Editing a minibinder against an iron-containing alcohol dehydrogenase

The starting design was a 66-residue minibinder with two helices and a trailing loop, set against an iron-containing alcohol dehydrogenase from Alphaproteobacteria.

Target sequence: MGHVLGGTAGVPHGYTSCVMLPHVLRFNYQVNAEKQARVSDALGRPGDPAADAVSGLIASLGLPTRLRDVGVRQEQLDLIAENSMHDRWIHTNPRKIDGLTVIRTLLDAAW

Starting binder: SEEEEFKIYEYLIRYYANKMKEKAKLVKEGDKKAEKELDEYMLNFVMSIEELLAVKSGKYGFPSHL

A model of the two together, with the target as the first chain:
């Protein structure tokens, strides 16, 4: 996502990846919850969802929490979703990404 | 071992989170050089989480690629 968002919107990869991470963690929770618990432990929030631990860290630092906050425009989301479906790495996701509508939903949740 | 891999990535998650905290303060104070460093630490933070989640399975959960 950072590569696609950065290439499409010209936005730094770290910022966009951090914005997307909580939403992707929530999407994948049902298939890797045990490993996600280790993420929460490492962040000092044992027992909390990893998505909440990550989003809480980012917000506490005053960092952007929405795609619109890092320079992504809403009209770019369809192109970003389409480009993501052609990225080889999307197939390494533990939950199957069944089409660009799934990606667009994640992008909308993060916008 | 798997447990050794988990411990490595748990450490890196904490390390990069702390680096993000340091650089975020400098960015808030107007340090333009720190903006690039923060972006790199944020990406490394995300990648450390992806690596932890991929231990044993090889399934990364793609936010750095999404």
């Amino acid at each position: 996502m950072g590569h696609v968002l950065g290439g499409t919107a010209g936005v730094p990869h770290g910022y966009t990846s951090c914005v997307m991470l909580p939403h992707v963690l929530r999407f994948n929770y049902q298939v890797n919850a045990e490993k996600q618990a280790r993420v929460s432990d490492a962040l000092g929030r044992p027992g909390d969802p990893a998505a909440d631990a990550v989003s809480g860290l980012i917000a506490s630092l005053g960092l952007p929490t929405r795609l619109r906050d890092v320079g992504v425009r809403q009209e770019q989301l369809d192109l970003i979703a389409e480009n993501s479906m052609h990225d080889r790495w999307i197939h390494t996701n533990p939950r199957k990404i069944d089409g660009l509508t799934v990606i667009r939903t994640l992008l909308d949740a993060a916008w | 071992s798997e447990e050794e891999e988990f411990k490595i990535y748990e450490y890196l998650i904490r390390y990069y989170a702390n680096k993000m905290k340091e650089k975020a303060k400098l960015v808030k104070e107007g340090d333009k050089k720190a903006e690039k460093e923060l972006d790199e630490y944020m990406l490394n933070f995300v990648m450390s989480i992806e690596e932890l989640l991929a231990v044993k399975s090889g399934k990364y959960g793609f936010p750095s690629h999404l």

The binder's first helix formed salt bridges from Glu3 and Glu10 to the target's Arg38. Its second helix covered a mostly hydrophobic surface that included the target's Tyr15, Cys18, Leu21 and Val39, and its loop reached the target's Trp89, Ile90 and Thr92. All structures and changes in binding described here came from computation, not experiment.

The first mutant carried Phe62→Tyr in the binder's loop, where the phenylalanine lay against the target's Ile90, Asn93, Ile97 and Leu106. It scored level with the starting design, which remained the current lead. Tyrosine kept Ile90 and hydrogen-bonded to the target's Ser84 backbone, perhaps offsetting the packing it lost.

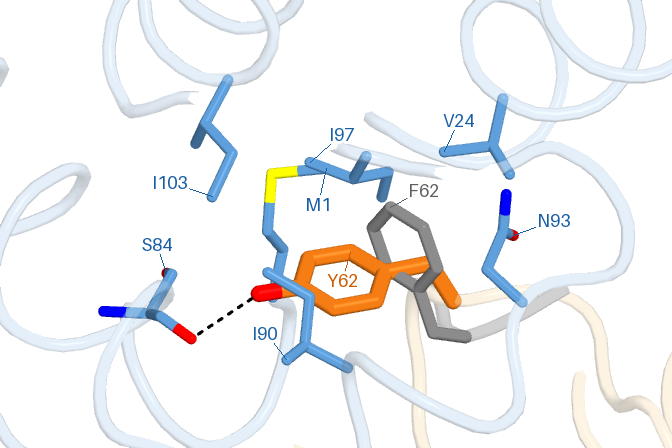
Phe62→Tyr near the target's Ser84, Ile90 and Ile97, with the old side chain gray, the new one orange and target residues blue. In every panel, a dashed line is a polar contact in that particular model; the description keeps to bonds found in a majority of the models.

Glu35→Arg reversed a charge on the second helix, at a residue that only grazed the target's Tyr15. The score was essentially unchanged. Arginine was just as distant, so charge probably mattered little here.

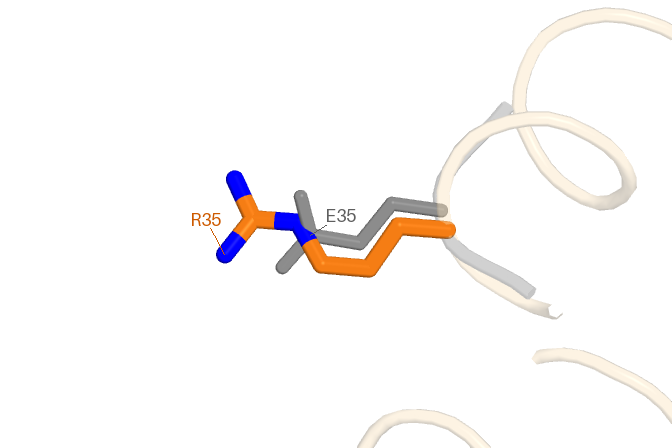
Glu35→Arg, with no target residue near enough to be drawn.

Phe45→Trp enlarged a second-helix residue resting on the target's Leu43, Val54 and Leu57. This mutant was on a par with the current lead. Tryptophan also reached the target's Cys18, Leu21 and Ile58, suggesting that the site had room for a larger ring without rewarding it.

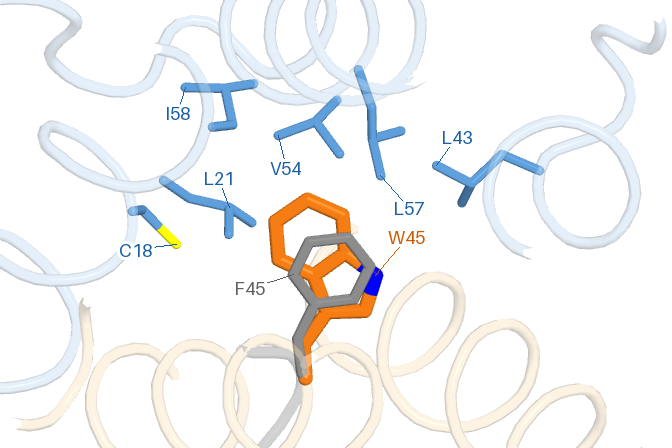
Phe45→Trp among the target's Cys18, Leu21, Leu43, Val54, Leu57 and Ile58.

Leu38→Ala trimmed a second-helix side chain that touched the target's Tyr15 and Leu63. The score held steady. Alanine hardly reached Tyr15, but the binder's Ala24 and Val27 settled against the target's Leu61 and Leu63 respectively, possibly compensating.

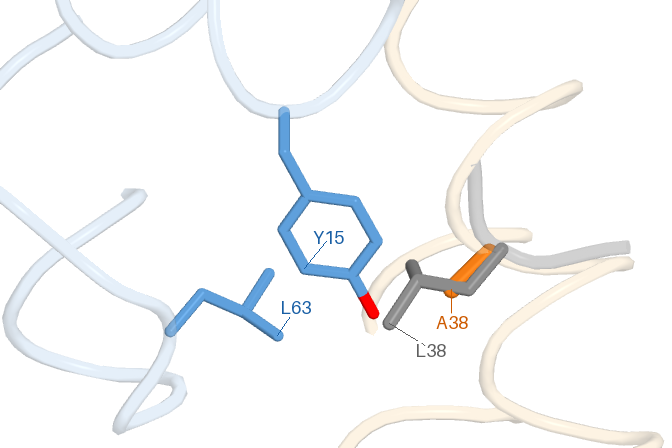
Leu38→Ala beside the target's Tyr15 and Leu63.

Glu35→Leu came paired with Leu53→Met. The glutamate skimmed the target's Tyr15, while Leu53, late in the second helix, leaned on the target's Lys35 and Gln36 and bonded to Lys35 through its backbone. The pair was neither superior nor inferior by the score. Both replacements reproduced the old contacts, which likely explained the tie.

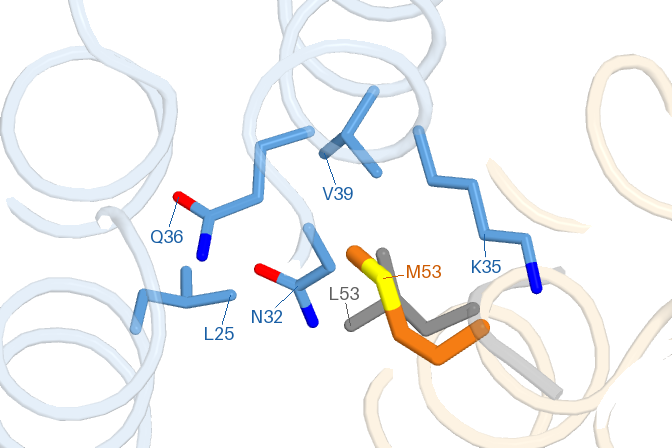
Leu53→Met near the target's Lys35, Gln36 and Val39.

Ala54→Gly and Phe62→Ile altered a residue at the fringe of the target's Lys35 and the ring lying against its Ile90 and Ile97. The result matched the current lead. Isoleucine packed only against the target's Val24, and the binder's His65 left the target's Trp89. The contacts did not explain why these losses were tolerated.

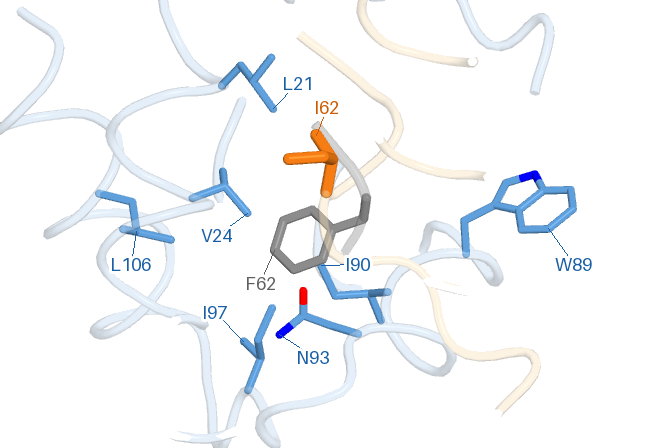
Phe62→Ile with the target's Val24, Trp89, Ile90 and Ile97.

The next mutant combined Lys21→Phe, at a first-helix contact with the target's Leu61, and Leu53→Glu, beside the target's Lys35 and Gln36. By the score, it was comparable to the current lead. Phenylalanine kept Leu61, and glutamate hydrogen-bonded to the target's Asn28 and Asn32. The binder's Tyr60, however, lost its backbone bond to the target's Thr92, so gains and losses may have cancelled.

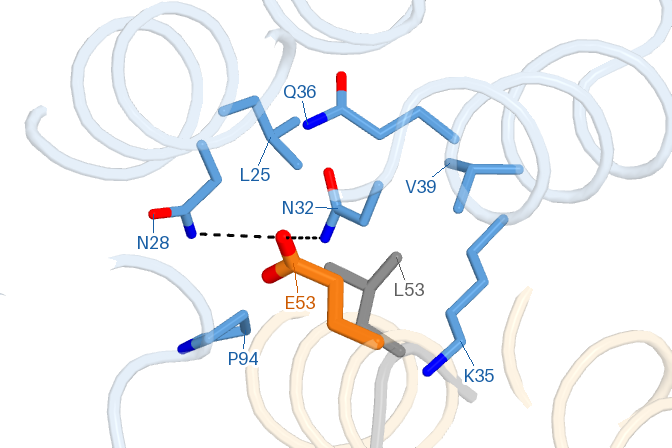
Leu53→Glu near the target's Asn28, Asn32, Lys35 and Pro94.

Ala24→Trp put a large ring on the first helix, where alanine scarcely met the target's Leu61 and Leu63. This mutant was inferior by the score. Tryptophan covered the target's Leu61, Gly62 and Leu63 and bonded to the Leu61 backbone, while the binder's Leu38 lost Leu63. Its bulk may have crowded this edge of the interface.

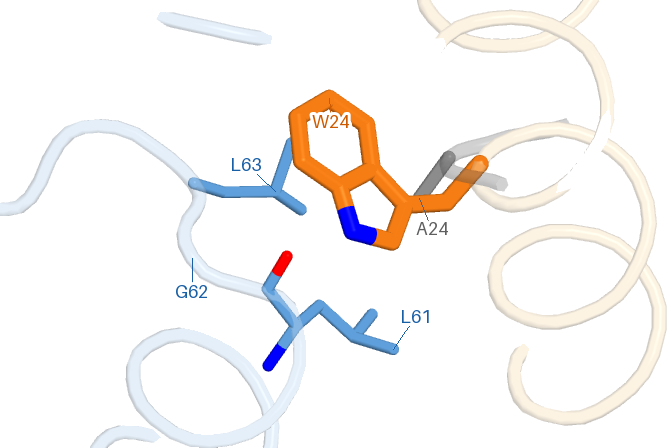
Ala24→Trp beside the target's Leu61, Gly62 and Leu63.

Met42→Leu and Leu66→Val changed a second-helix residue lying across the target's Gly14, Tyr15, Cys18 and Leu63, and the binder's last residue, which touched the target's Met20. The score did not separate this mutant from the current lead. Leucine kept the methionine's partners, and valine traded Met20 for a backbone bond to the target's Leu5, apparently an even exchange.

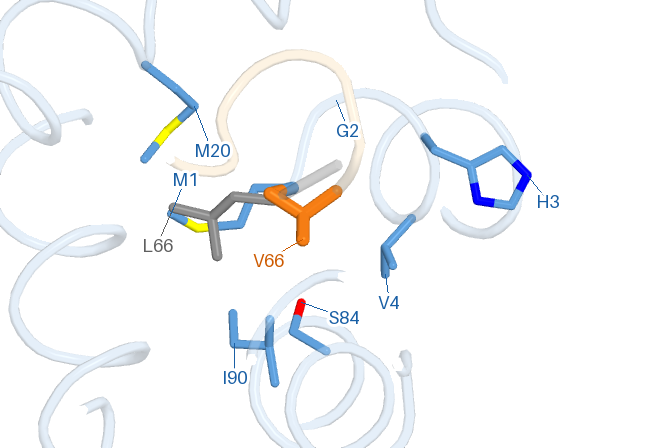
Leu66→Val near the target's Met1, Val4 and Met20.

Tyr60→Lys and Pro63→Val both fell in the loop. Tyr60 shared a backbone hydrogen bond with the target's Thr92, and Pro63 sat on the target's Leu21 and Val24. The mutant was superior by the score and became the current lead, carrying both edits forward. Val63 retained proline's contacts, added the target's Ser17 and Met20, and made backbone bonds to the target's Met1 and Ser17. Lys60 barely reached Thr92, but the binder's Gly61 took over the bonding there. Removing proline frees a backbone NH and relaxes the chain, which plausibly helped the loop settle, though neither edit was tested alone.

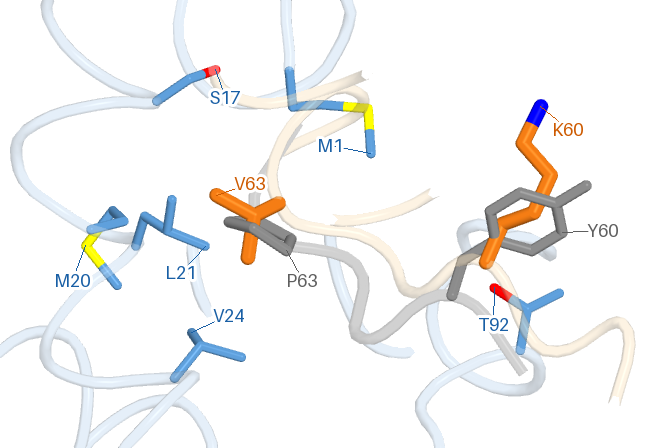
Pro63→Val and Tyr60→Lys with the target's Met1, Ser17, Met20, Leu21, Val24 and Thr92.

Leu38→Val and Val55→Gln followed. Leu38 now touched the target's Leu63, and Val55, at the start of the loop, held the target's Lys35 through its backbone. The score placed this mutant as inferior to the current lead. Val38 moved to the target's Tyr15 and Gln55 kept the backbone bond, but the binder's Ile13 and Leu52 lost the target's Ala42 and Val39 respectively. The helices may have shifted, through either edit or both.

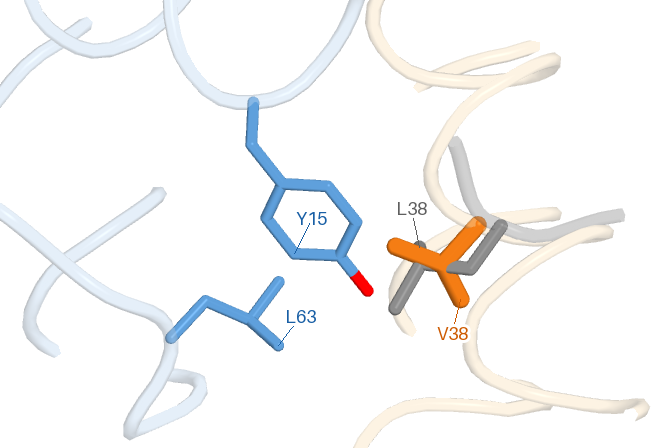
Leu38→Val beside the target's Tyr15 and Leu63.

His65→Phe and Leu66→Val changed the binder's tip. His65 rested on the target's Trp89, while Leu66 packed against the target's Met1, Leu5 and Met20 and made backbone bonds to Met1 and Leu5. The pair proved inferior by the score. Phe65 kept Trp89, and Val66 gained backbone bonds along the target's N-terminus but lost its packing on Leu5 and Met20. Since Val66 had been tolerated earlier, the cost may have come from Phe65 or from the loop's new arrangement.

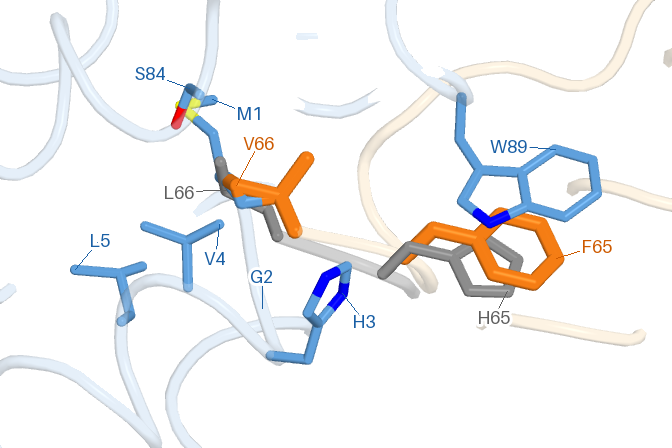
Leu66→Val and His65→Phe near the target's Met1, Val4, Leu5 and Trp89.

Val55→Ser was combined with Phe62→Leu. The valine's backbone bonded to the target's Lys35, and the phenylalanine now nestled among the target's Val24, Trp89, Ile90, Asn93 and Ile97. This mutant was far inferior by the score. Ser55 kept its bond, while Leu62 lost Trp89 and Ile97 but reached the target's Ile103. The binder's Leu52 again left the target's Val39. The remodelled loop may have needed the ring more than the original did, but both mutants that replaced Val55 were inferior, so the blame could not be assigned.

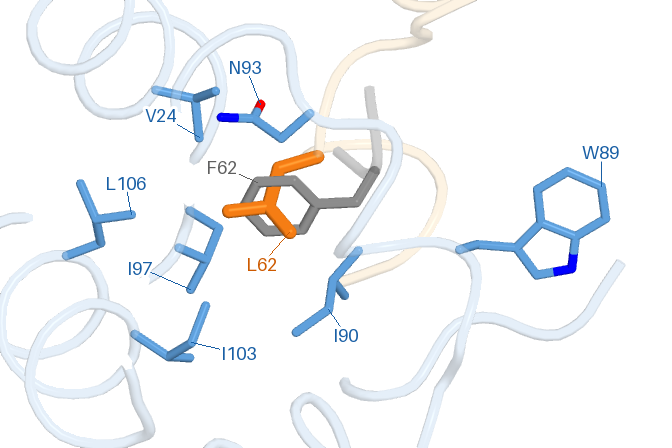
Phe62→Leu among the target's Val24, Trp89, Ile90, Asn93, Ile97 and Ile103.

Ala24→Val and Asp39→Ala edited both helices. Ala24 lay just short of the target's Leu61 and Leu63, while Asp39 touched the target's Pro12 and Tyr15 and hydrogen-bonded to the Gly14 and Tyr15 backbone. The outcome was a tie with the current lead. Valine packed against both leucines, and alanine kept the packing but not the bonds. A modest hydrophobic gain may have balanced a polar loss.

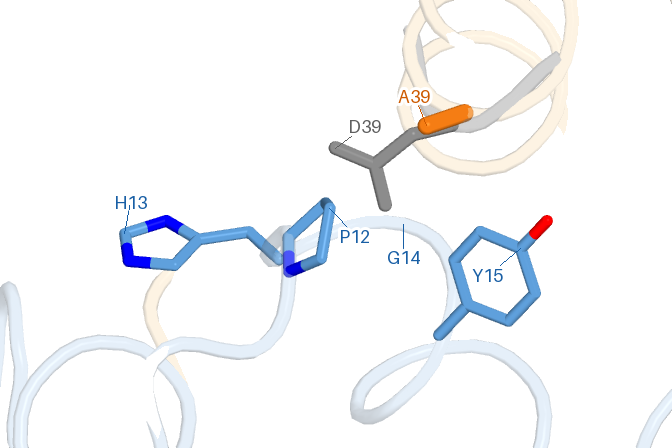
Asp39→Ala beside the target's Pro12, His13, Gly14 and Tyr15.

Leu52→Tyr replaced a second-helix residue tucked against the target's Lys35, Arg38 and Val39. By the score, the mutant was inferior. Tyrosine lost Lys35, and the salt bridge from the binder's Glu10 to Arg38 disappeared. The larger ring probably disturbed that charge pair.

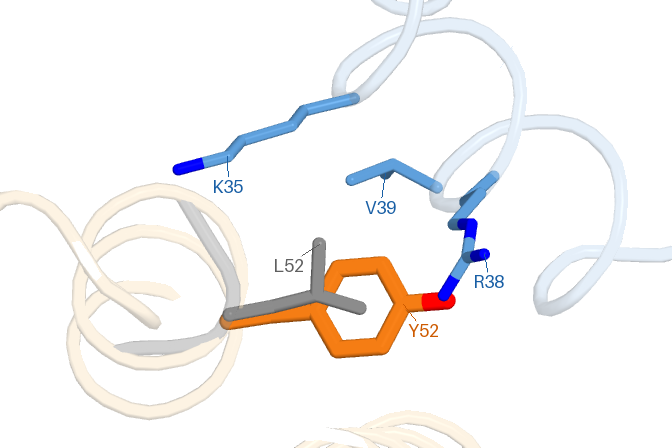
Leu52→Tyr against the target's Lys35, Arg38 and Val39.

Lys59→Glu reversed the charge of a loop residue touching the target's Pro94. It made no appreciable difference to the score. Glutamate kept that contact, which presumably relied on the side chain's carbons more than its charge.

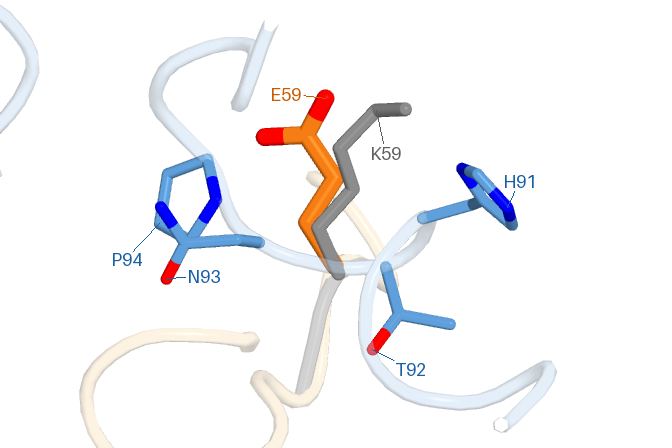
Lys59→Glu near the target's Thr92, Asn93 and Pro94.

Gly61→Met added a side chain to the loop, where glycine's backbone bonded to the target's Thr92. The mutant was superior by the score and took over as the current lead. Methionine packed against the target's Val24, Leu25, Asn28 and Pro94, while the binder's Lys60 picked up the bonds to Thr92. The flexible, nonpolar chain likely filled a space that glycine had left empty.

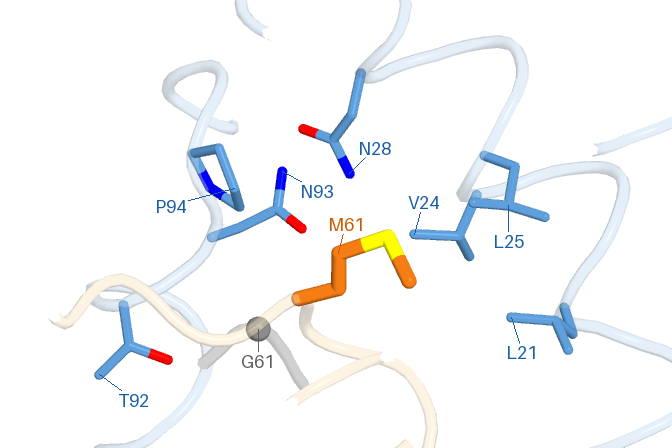
Gly61→Met among the target's Val24, Leu25, Asn28, Thr92 and Pro94.

Leu43→Met and Met61→Gln changed a second-helix contact with the target's His13 and the residue newly seated on its Val24, Leu25, Asn28 and Pro94. The score found this pair inferior to the current lead. Met43 added the target's Gly14, and Gln61 hydrogen-bonded to Asn28 but lost Leu25. A polar amide may have suited this largely hydrophobic spot less well, although the edits were not separated.

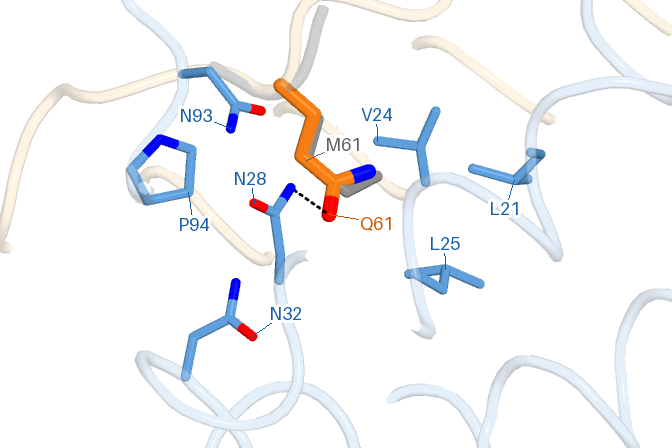
Met61→Gln near the target's Val24, Leu25, Asn28 and Pro94.

The best design overall carried Tyr60→Lys, Gly61→Met and Pro63→Val. It was far superior to the starting design by the score, and its interface was predicted with confidence.

Final binder: SEEEEFKIYEYLIRYYANKMKEKAKLVKEGDKKAEKELDEYMLNFVMSIEELLAVKSGKKMFVSHL

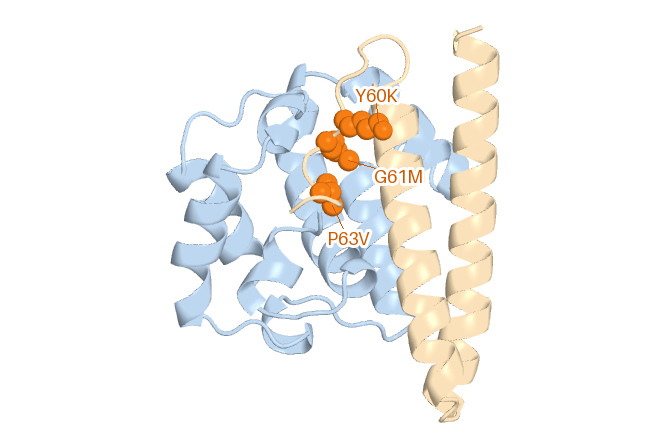
The final complex, with the target pale blue, the binder pale orange and side chains that differ from the start shown as orange spheres.

For this target, the predictions favored a hydrophobic helical face joined to a closely fitted loop. On the binder's helices, Met42, Phe45, Val46 and Ile49 supplied nonpolar packing across the target's Tyr15, Cys18, Leu21, Val39 and Leu57, with leucine tolerated at 42 and tryptophan at 45. The binder's acidic Glu3 and Glu10 paired with the target's Arg38, and leucine at binder position 52 left room for that pairing.

In the binder's loop, the predictions favored methionine at 61 against the target's Val24 and Leu25, and valine at 63 together with lysine at 60, whose backbone bonded to the target's Thr92. Keeping Phe62 against the target's Trp89, Ile90 and Ile97 looked safest, as did keeping Val55, His65 and Leu66, although that evidence came largely from paired edits. Charge at binder positions 35 and 59 mattered little. The predictions argued against bulky rings at 24 and 52 and, less firmly, a polar side chain at 61, and extra contacts alone did not ensure stronger predicted binding.